Q: The target is a PspA-associated domain-containing protein from Methanomicrobia, possibly just one domain of it: MIIRIMGEGQYRISSALLDDLNVIDNNIVERVAKEDEAGLKEELSRLIATIKAKGEPLDPKEIVESEVIVPPGDLTLAEAARVFRGSGLIED

The starting design is a 64-residue minibinder: SVTITINGEPYVFVTDDPELVKFANAFQDSHDKLKAEGKSDEEIMRILGDGIFELEFLVLRANQ

A model of the two together, with the target as the first chain:
């Protein structure tokens, strides 16, 4: 799976890492539903940090199709409506 | 401002941020390479669409 992080490029994600990311994504969805902006920023920053720590960065010169786009960690609730596709960032 | 043309459609990004301009130009270069390789319009949009959305978002945020 390929994930694009806004402003930070693309990463290859293993199946095992994807399971960990799905847990964080569910938390993000919950924070948005509760209109908890601070919680949204915390969980989103954690998602980004996890991808950067455990994902494989791709060559920025070779833009490839991504399955997921991840917004920046300081995303506001107002901005979240422009970014979400379906029920979360990561589709089943 | 910087304008890129993807599959014959113009995308105008109103920004003077040199990093965002460089980013937009990278997508133009990638489009031109993919066209030269014979990729379909549909495949090019699957490859570049998320990046165009990213640029639109980042430029909108920069102008707030």
């Amino acid at each position: 799976m390929i994930i694009r992080i806004m402003g930070e490029g693309q990463y290859r994600i293993s199946s095992a890492l994807l399971d960990d990311l799905n847990v964080i994504d569910n938390n993000i969805v919950e924070r948005v539903a509760k209109e908890d902006e601070a919680g949204l920023k915390e969980e989103l920053s954690r998602l980004i940090a996890t991808i950067k720590a455990k994902g494989e960065p791709l060559d920025p010169k070779e833009i490839v199709e991504s399955e997921v786009i991840v917004p920046p960690g300081d995303l506001t609730l107002a901005e979240a409506a422009r970014v979400f596709r379906g029920s979360g960032l990561i589709e089943d | 401002s910087v304008t890129i043309t993807i599959n014959g459609e113009p995308y105008v990004f109103v920004t003077d941020d040199p990093e965002l301009v460089k980013f937009a130009n990278a997508f133009q270069d990638s489009h031109d390479k993919l066209k030269a390789e014979g990729k379909s319009d549909e495949e090019i949009m699957r490859i570049l669409g998320d990046g165009i959305f990213e640029l639109e978002f980042l430029v909108l945020r920069a102008n707030q």

How does it sit on the target?

A: Mostly along its second helix. Binder F53 and F57 cover a nonpolar patch around target M6 and V83, while binder I47 and, from the first helix, F27 lie against target I63. Binder D50 hydrogen-bonds to target S66. Salt bridges join binder R46 to target E65, binder E54 to target R4, and binder R61 to target D74 and E79. All structures and binding outcomes here come from computation, not experiment.

Q: Is R to W at position 61 of the binder a gain-of-affinity substitution?

A: No, it sharply reduces predicted affinity. R61, late in the second helix, pairs its positive charge with target D74 and E79. With W there, the design has no reliable modelled placement on the target, plausibly because a neutral ring cannot replace those salt bridges. The starting design remains the parent sequence.

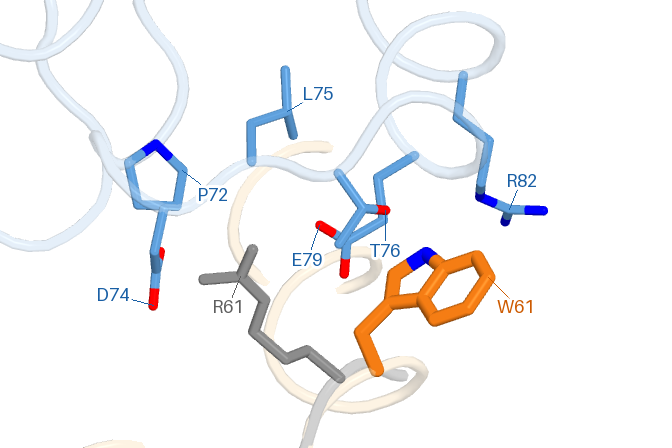
R to W at position 61, laid onto the parent's pose, with the old side chain gray, the new one orange, and target residues including D74 and E79 blue. Dashes in these pictures mark polar contacts in a single prediction; a bond that most other predictions lack is treated as absent in the text.

Q: If F to Q at position 23 were made, would the binder lose grip on the target?

A: Yes, its grip is predicted to loosen. F23, in the first helix, only grazes target R4, yet with Q the binding arrangement becomes uncertain. So faint a contact hardly explains the loss; the ring may instead support the binder's own fold.

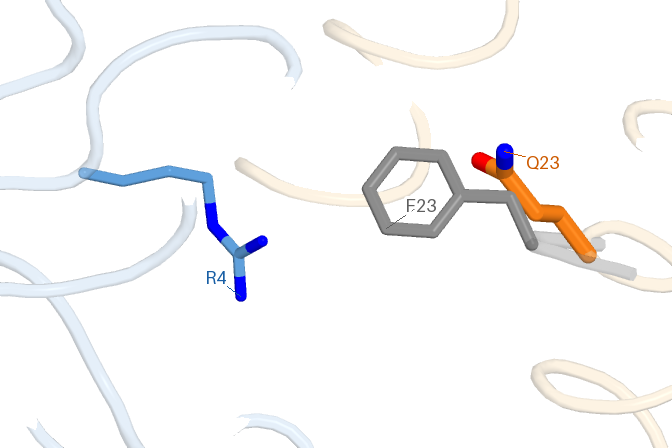
F to Q at position 23, with target R4.

Q: Is R to N at position 46 harmful or helpful?

A: Neither, according to the predictions. R46, in the second helix, lies against target E65 and forms a salt bridge with it, whereas the shorter N scarcely reaches it. Binder L60 also loses its packing against target R82. Both contacts appear dispensable, and the parent sequence stays as it is.

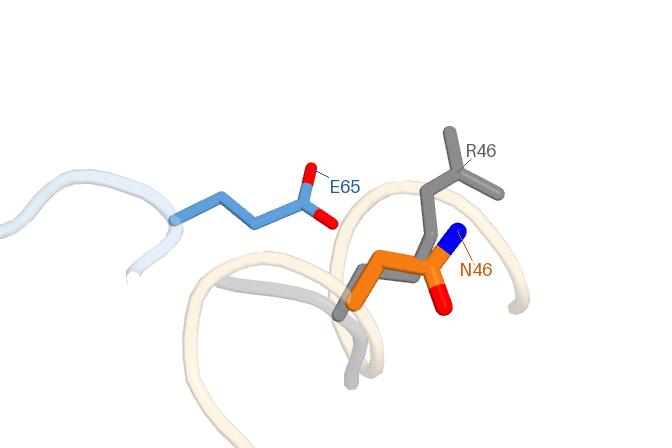
R to N at position 46, with target E65.

Q: Is the interaction likely to be reinforced by I to N at position 47?

A: No, it is predicted to be undermined. Binder I47 rests on I63 and V64 in a target loop, and the N design finds no convincing bound position. The polar amide may be a poor match in shape and chemistry for those nonpolar neighbours.

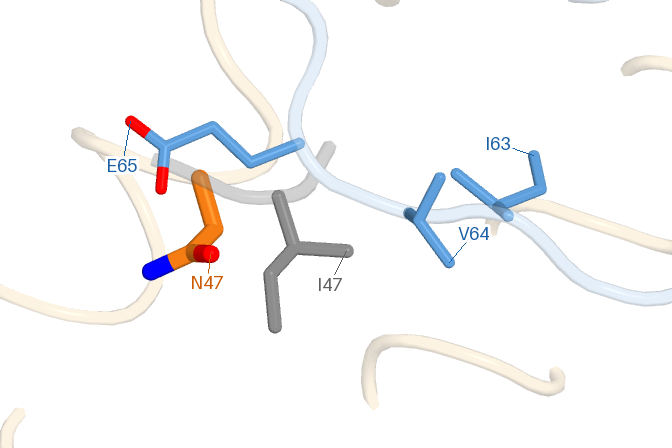
I to N at position 47, with target I63, V64 and E65.

Q: Would one anticipate G to A at position 51 to bind less well than the parent sequence?

A: No; much better binding is predicted. G51, in the second helix, has no side chain and only brushes target R4, while A51 sets a methyl group against target I63. Binder I47 also gains contact with target E65, and binder R61 with target P72. The methyl probably fills a gap, and alanine favors a helix more than glycine does. This design becomes the parent sequence.

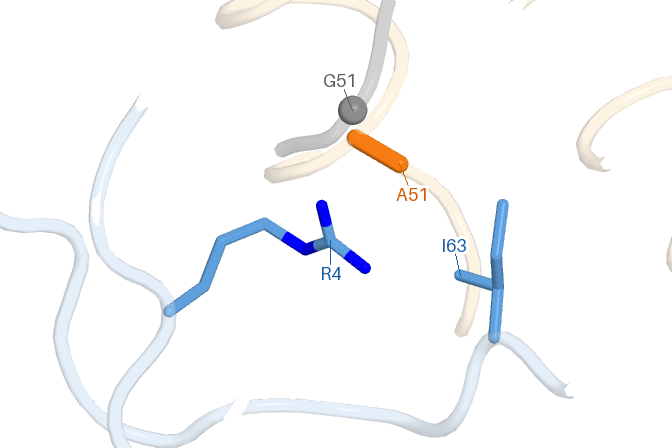
G to A at position 51, with target R4 and I63.

Q: Does E to R at position 54 bring a gain in affinity?

A: No, computed affinity falls steeply. From the second helix, E54 forms a salt bridge with target R4, leans on target M6 and hydrogen-bonds to the backbone of target G7. The R design cannot be placed with confidence. Reversing the charge likely turns attraction to R4 into repulsion, and it removes the hydrogen-bond acceptor too.

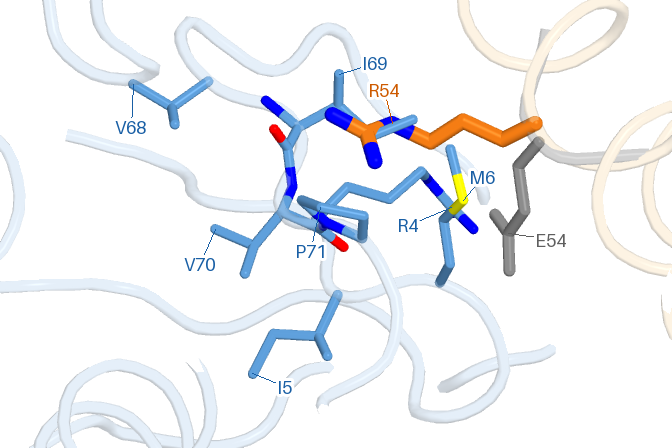
E to R at position 54, laid onto the parent's pose, with target residues including R4, M6 and I69.

Q: Would a design with F to I at position 27 lose grip on the target?

A: No, its modelled grip tightens. The contacts do not explain why: binder F27 sits against target I63, whereas I27 hardly meets it, and binder R46 and I47 lose their contacts with target E65, salt bridge included. The substitution joins A51 in the parent sequence.

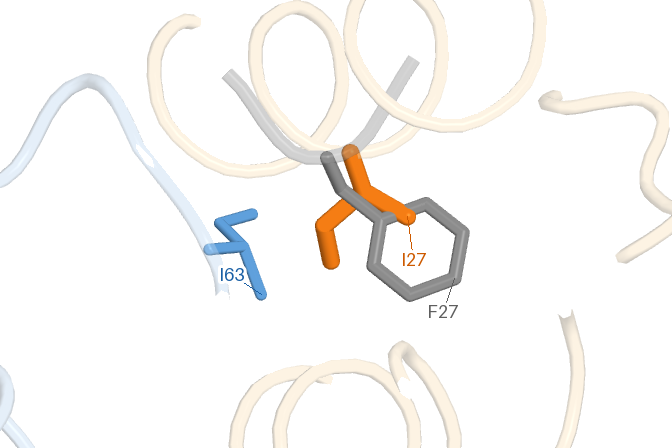
F to I at position 27, with target I63.

Q: Is R to Y at position 61 harmful or helpful?

A: Very harmful, by prediction. Where binder R61 bridges to target D74 and E79, Y leaves the design without a dependable bound arrangement. Its hydroxyl can form hydrogen bonds, but that seems no substitute for a positive charge beside two acidic residues.

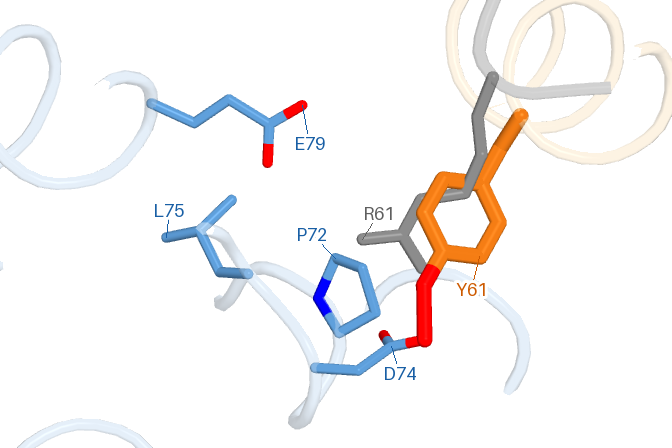
R to Y at position 61, with target P72, D74, L75 and E79.

Q: Is L to E at position 60 likely to reinforce the interaction?

A: No, the modelled interaction stays about as strong. L60, in the second helix, only skims target R82 in this parent, and E60 forms a salt bridge with it. An exposed charge pair may earn little more than it costs in lost contact with water. The parent sequence keeps L60.

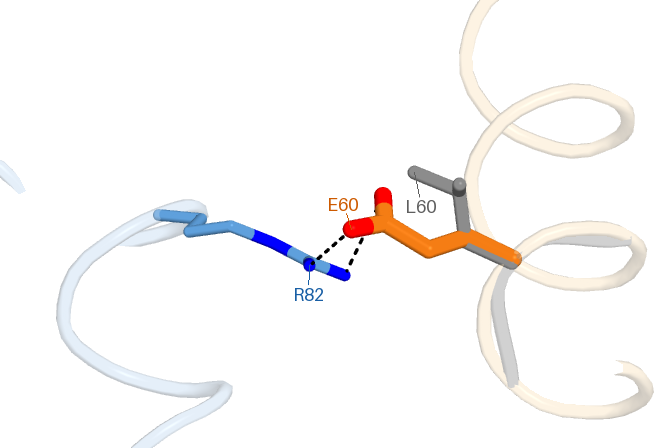
L to E at position 60, with target R82.

Q: Would one anticipate weaker binding from A to I at position 26?

A: No; better binding is expected. A26, in the first helix, scarcely reaches target I63, while the larger I26 lies against both K61 and I63 of the target. The added nonpolar bulk probably lets this helix cover more of the loop. I26 is carried forward alongside I27 and A51.

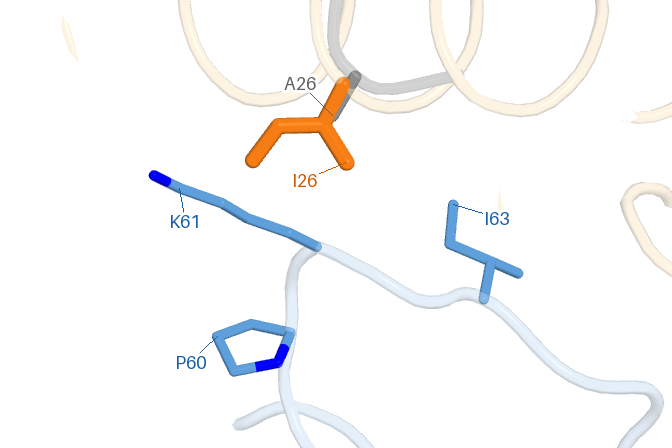
A to I at position 26, with target P60, K61 and I63.

Q: Is E to Y at position 54 a gain-of-affinity substitution?

A: No, predicted affinity is far lower. Binder E54 engages target R4, M6 and the G7 backbone, and with Y no trustworthy complex emerges. Since a neutral ring fares badly just as R does, the site seems to need the carboxylate itself, beyond simply avoiding a positive charge.

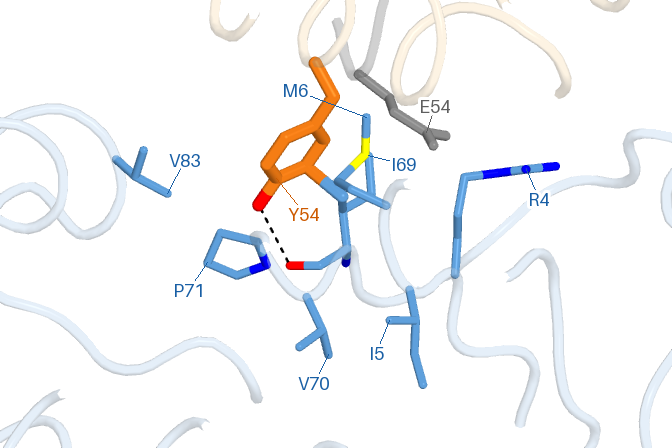
E to Y at position 54, with target residues including R4, M6 and I69.

Q: If S to I at position 30 were made, would the binder lose grip?

A: Yes, the computed grip loosens. S30, in the first helix, already touches target I63. I30 keeps that contact and adds target E62, and binder R46 again meets target E65, but binder I26 comes off target K61. The bulkier residue may shift how the helix meets the loop, though the contacts alone do not settle it.

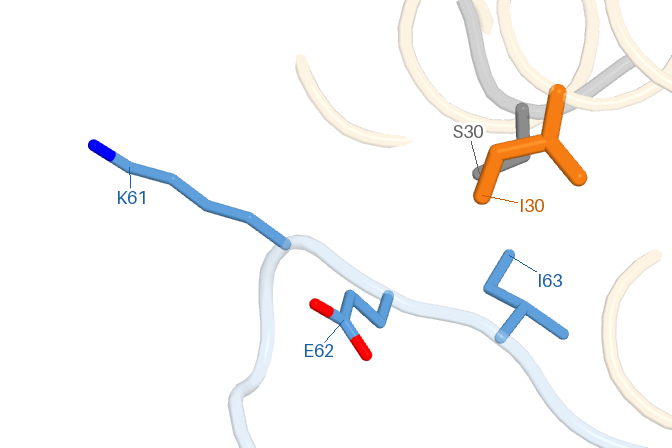
S to I at position 30, with target K61, E62 and I63.

Q: Does I to T at position 47 harm or help?

A: Neither, as modelled. Both residues rest on target V64, and binder I27 now settles against target I63. T shares the branched shape of I near the backbone and keeps a methyl group, which may be why it is tolerated where N, in an earlier parent, is not. The parent sequence retains I47.

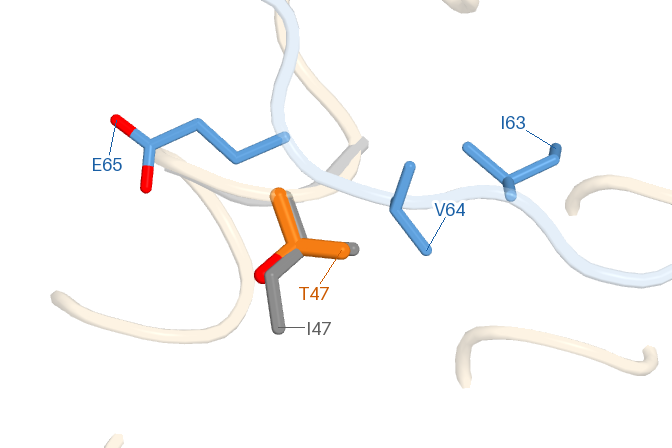
I to T at position 47, with target I63, V64 and E65.

Q: Is the interaction likely to be reinforced by F to I at position 53?

A: No, the prediction is that it weakens. In this parent, binder F53 lies against target M6, whereas I53 meets target I69 instead. Both side chains are nonpolar, so the difference is probably one of shape, with the broad ring reaching the methionine better.

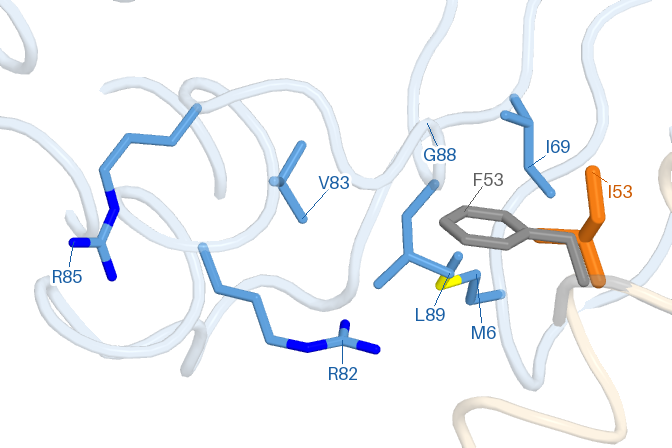
F to I at position 53, with target residues including M6, I69 and V83.

Q: Would one expect R to I at position 61 to bind less well than the parent sequence?

A: Yes, weaker binding is expected. Binder R61 lies along target P72 and pairs with target D74 and E79, while I61 makes only glancing contact with E79. It appears to lack both the reach and the charge for this site.

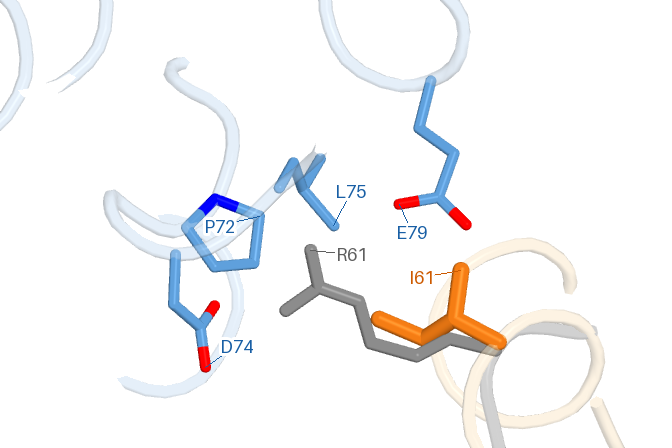
R to I at position 61, with target P72, D74, L75 and E79.

Q: With I26, I27 and A51 now in place, does R to W at position 61 raise affinity?

A: No, it again causes a large predicted drop. This time the ring does find a place, against target P72 and D74, but the salt bridges to target D74 and E79 are gone. That suggests covering this surface cannot make up for leaving its charges unpaired.

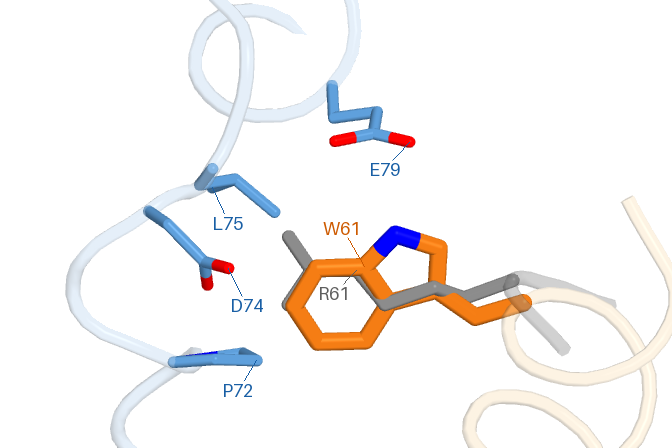
R to W at position 61, with target P72, D74, L75 and E79.

Q: Would the binder lose grip with L to P at position 58?

A: Yes, a looser grip is predicted. Binder L58 only brushes target G7, and P58 makes no consistent contact with the target. Proline lacks the backbone hydrogen that a helix relies on, so it may distort the stretch carrying binder E54, F57 and R61.

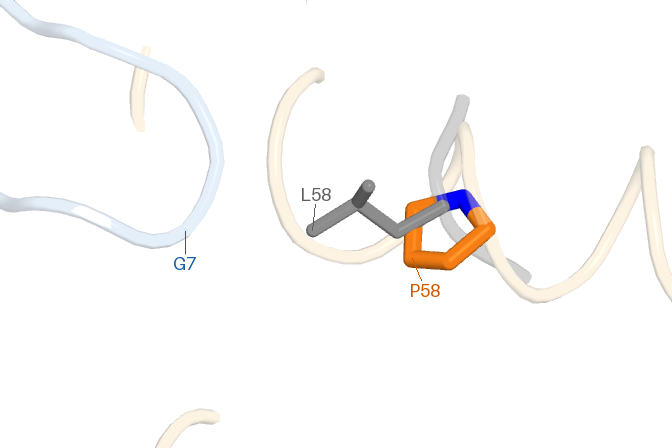
L to P at position 58, with target G7.

Q: Which design comes out best overall?

A: The one combining G to A at position 51, F to I at position 27 and A to I at position 26. It is predicted to bind far better than the start, and its interface is modelled with confidence. Its sequence is: SVTITINGEPYVFVTDDPELVKFANIIQDSHDKLKAEGKSDEEIMRILGDAIFELEFLVLRANQ

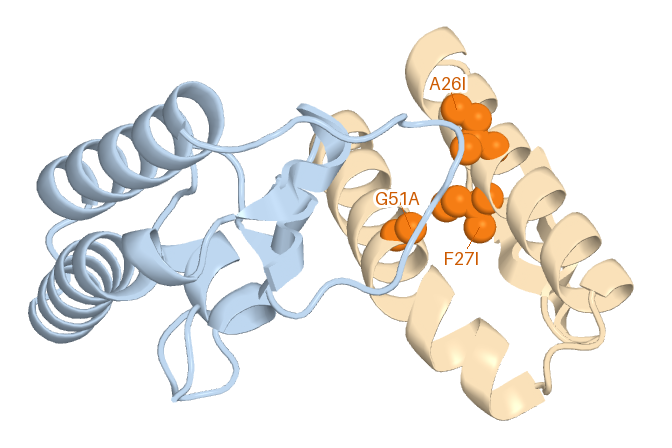
The whole final complex, with the target pale blue, the binder pale orange, and the substituted binder side chains I26, I27 and A51 as orange spheres.

Q: What does this target want from a binder?

A: The predictions favor two charged anchors on the second helix: E54, facing target R4 and the G7 backbone, and R61, facing target D74 and E79. Beside them, they favor an aromatic ring at binder position 53, over target M6. Binder F57 spans target M6, P72, L75, E79 and V83, and binder D50 hydrogen-bonds to target S66, though no substitution tests either.

Around target I63, the predictions favor closely fitted, mostly nonpolar side chains: A at binder position 51, I at 26 and 27, and the small S at 30, with the untested L48 also in contact. Binder position 47 accepts either I or T against target V64. Salt bridges from binder positions 46 and 60 make little computed difference.

They argue against removing either anchor's charge, placing a polar amide at binder position 23 or 47, enlarging position 30 to I, or putting proline into the second helix at position 58.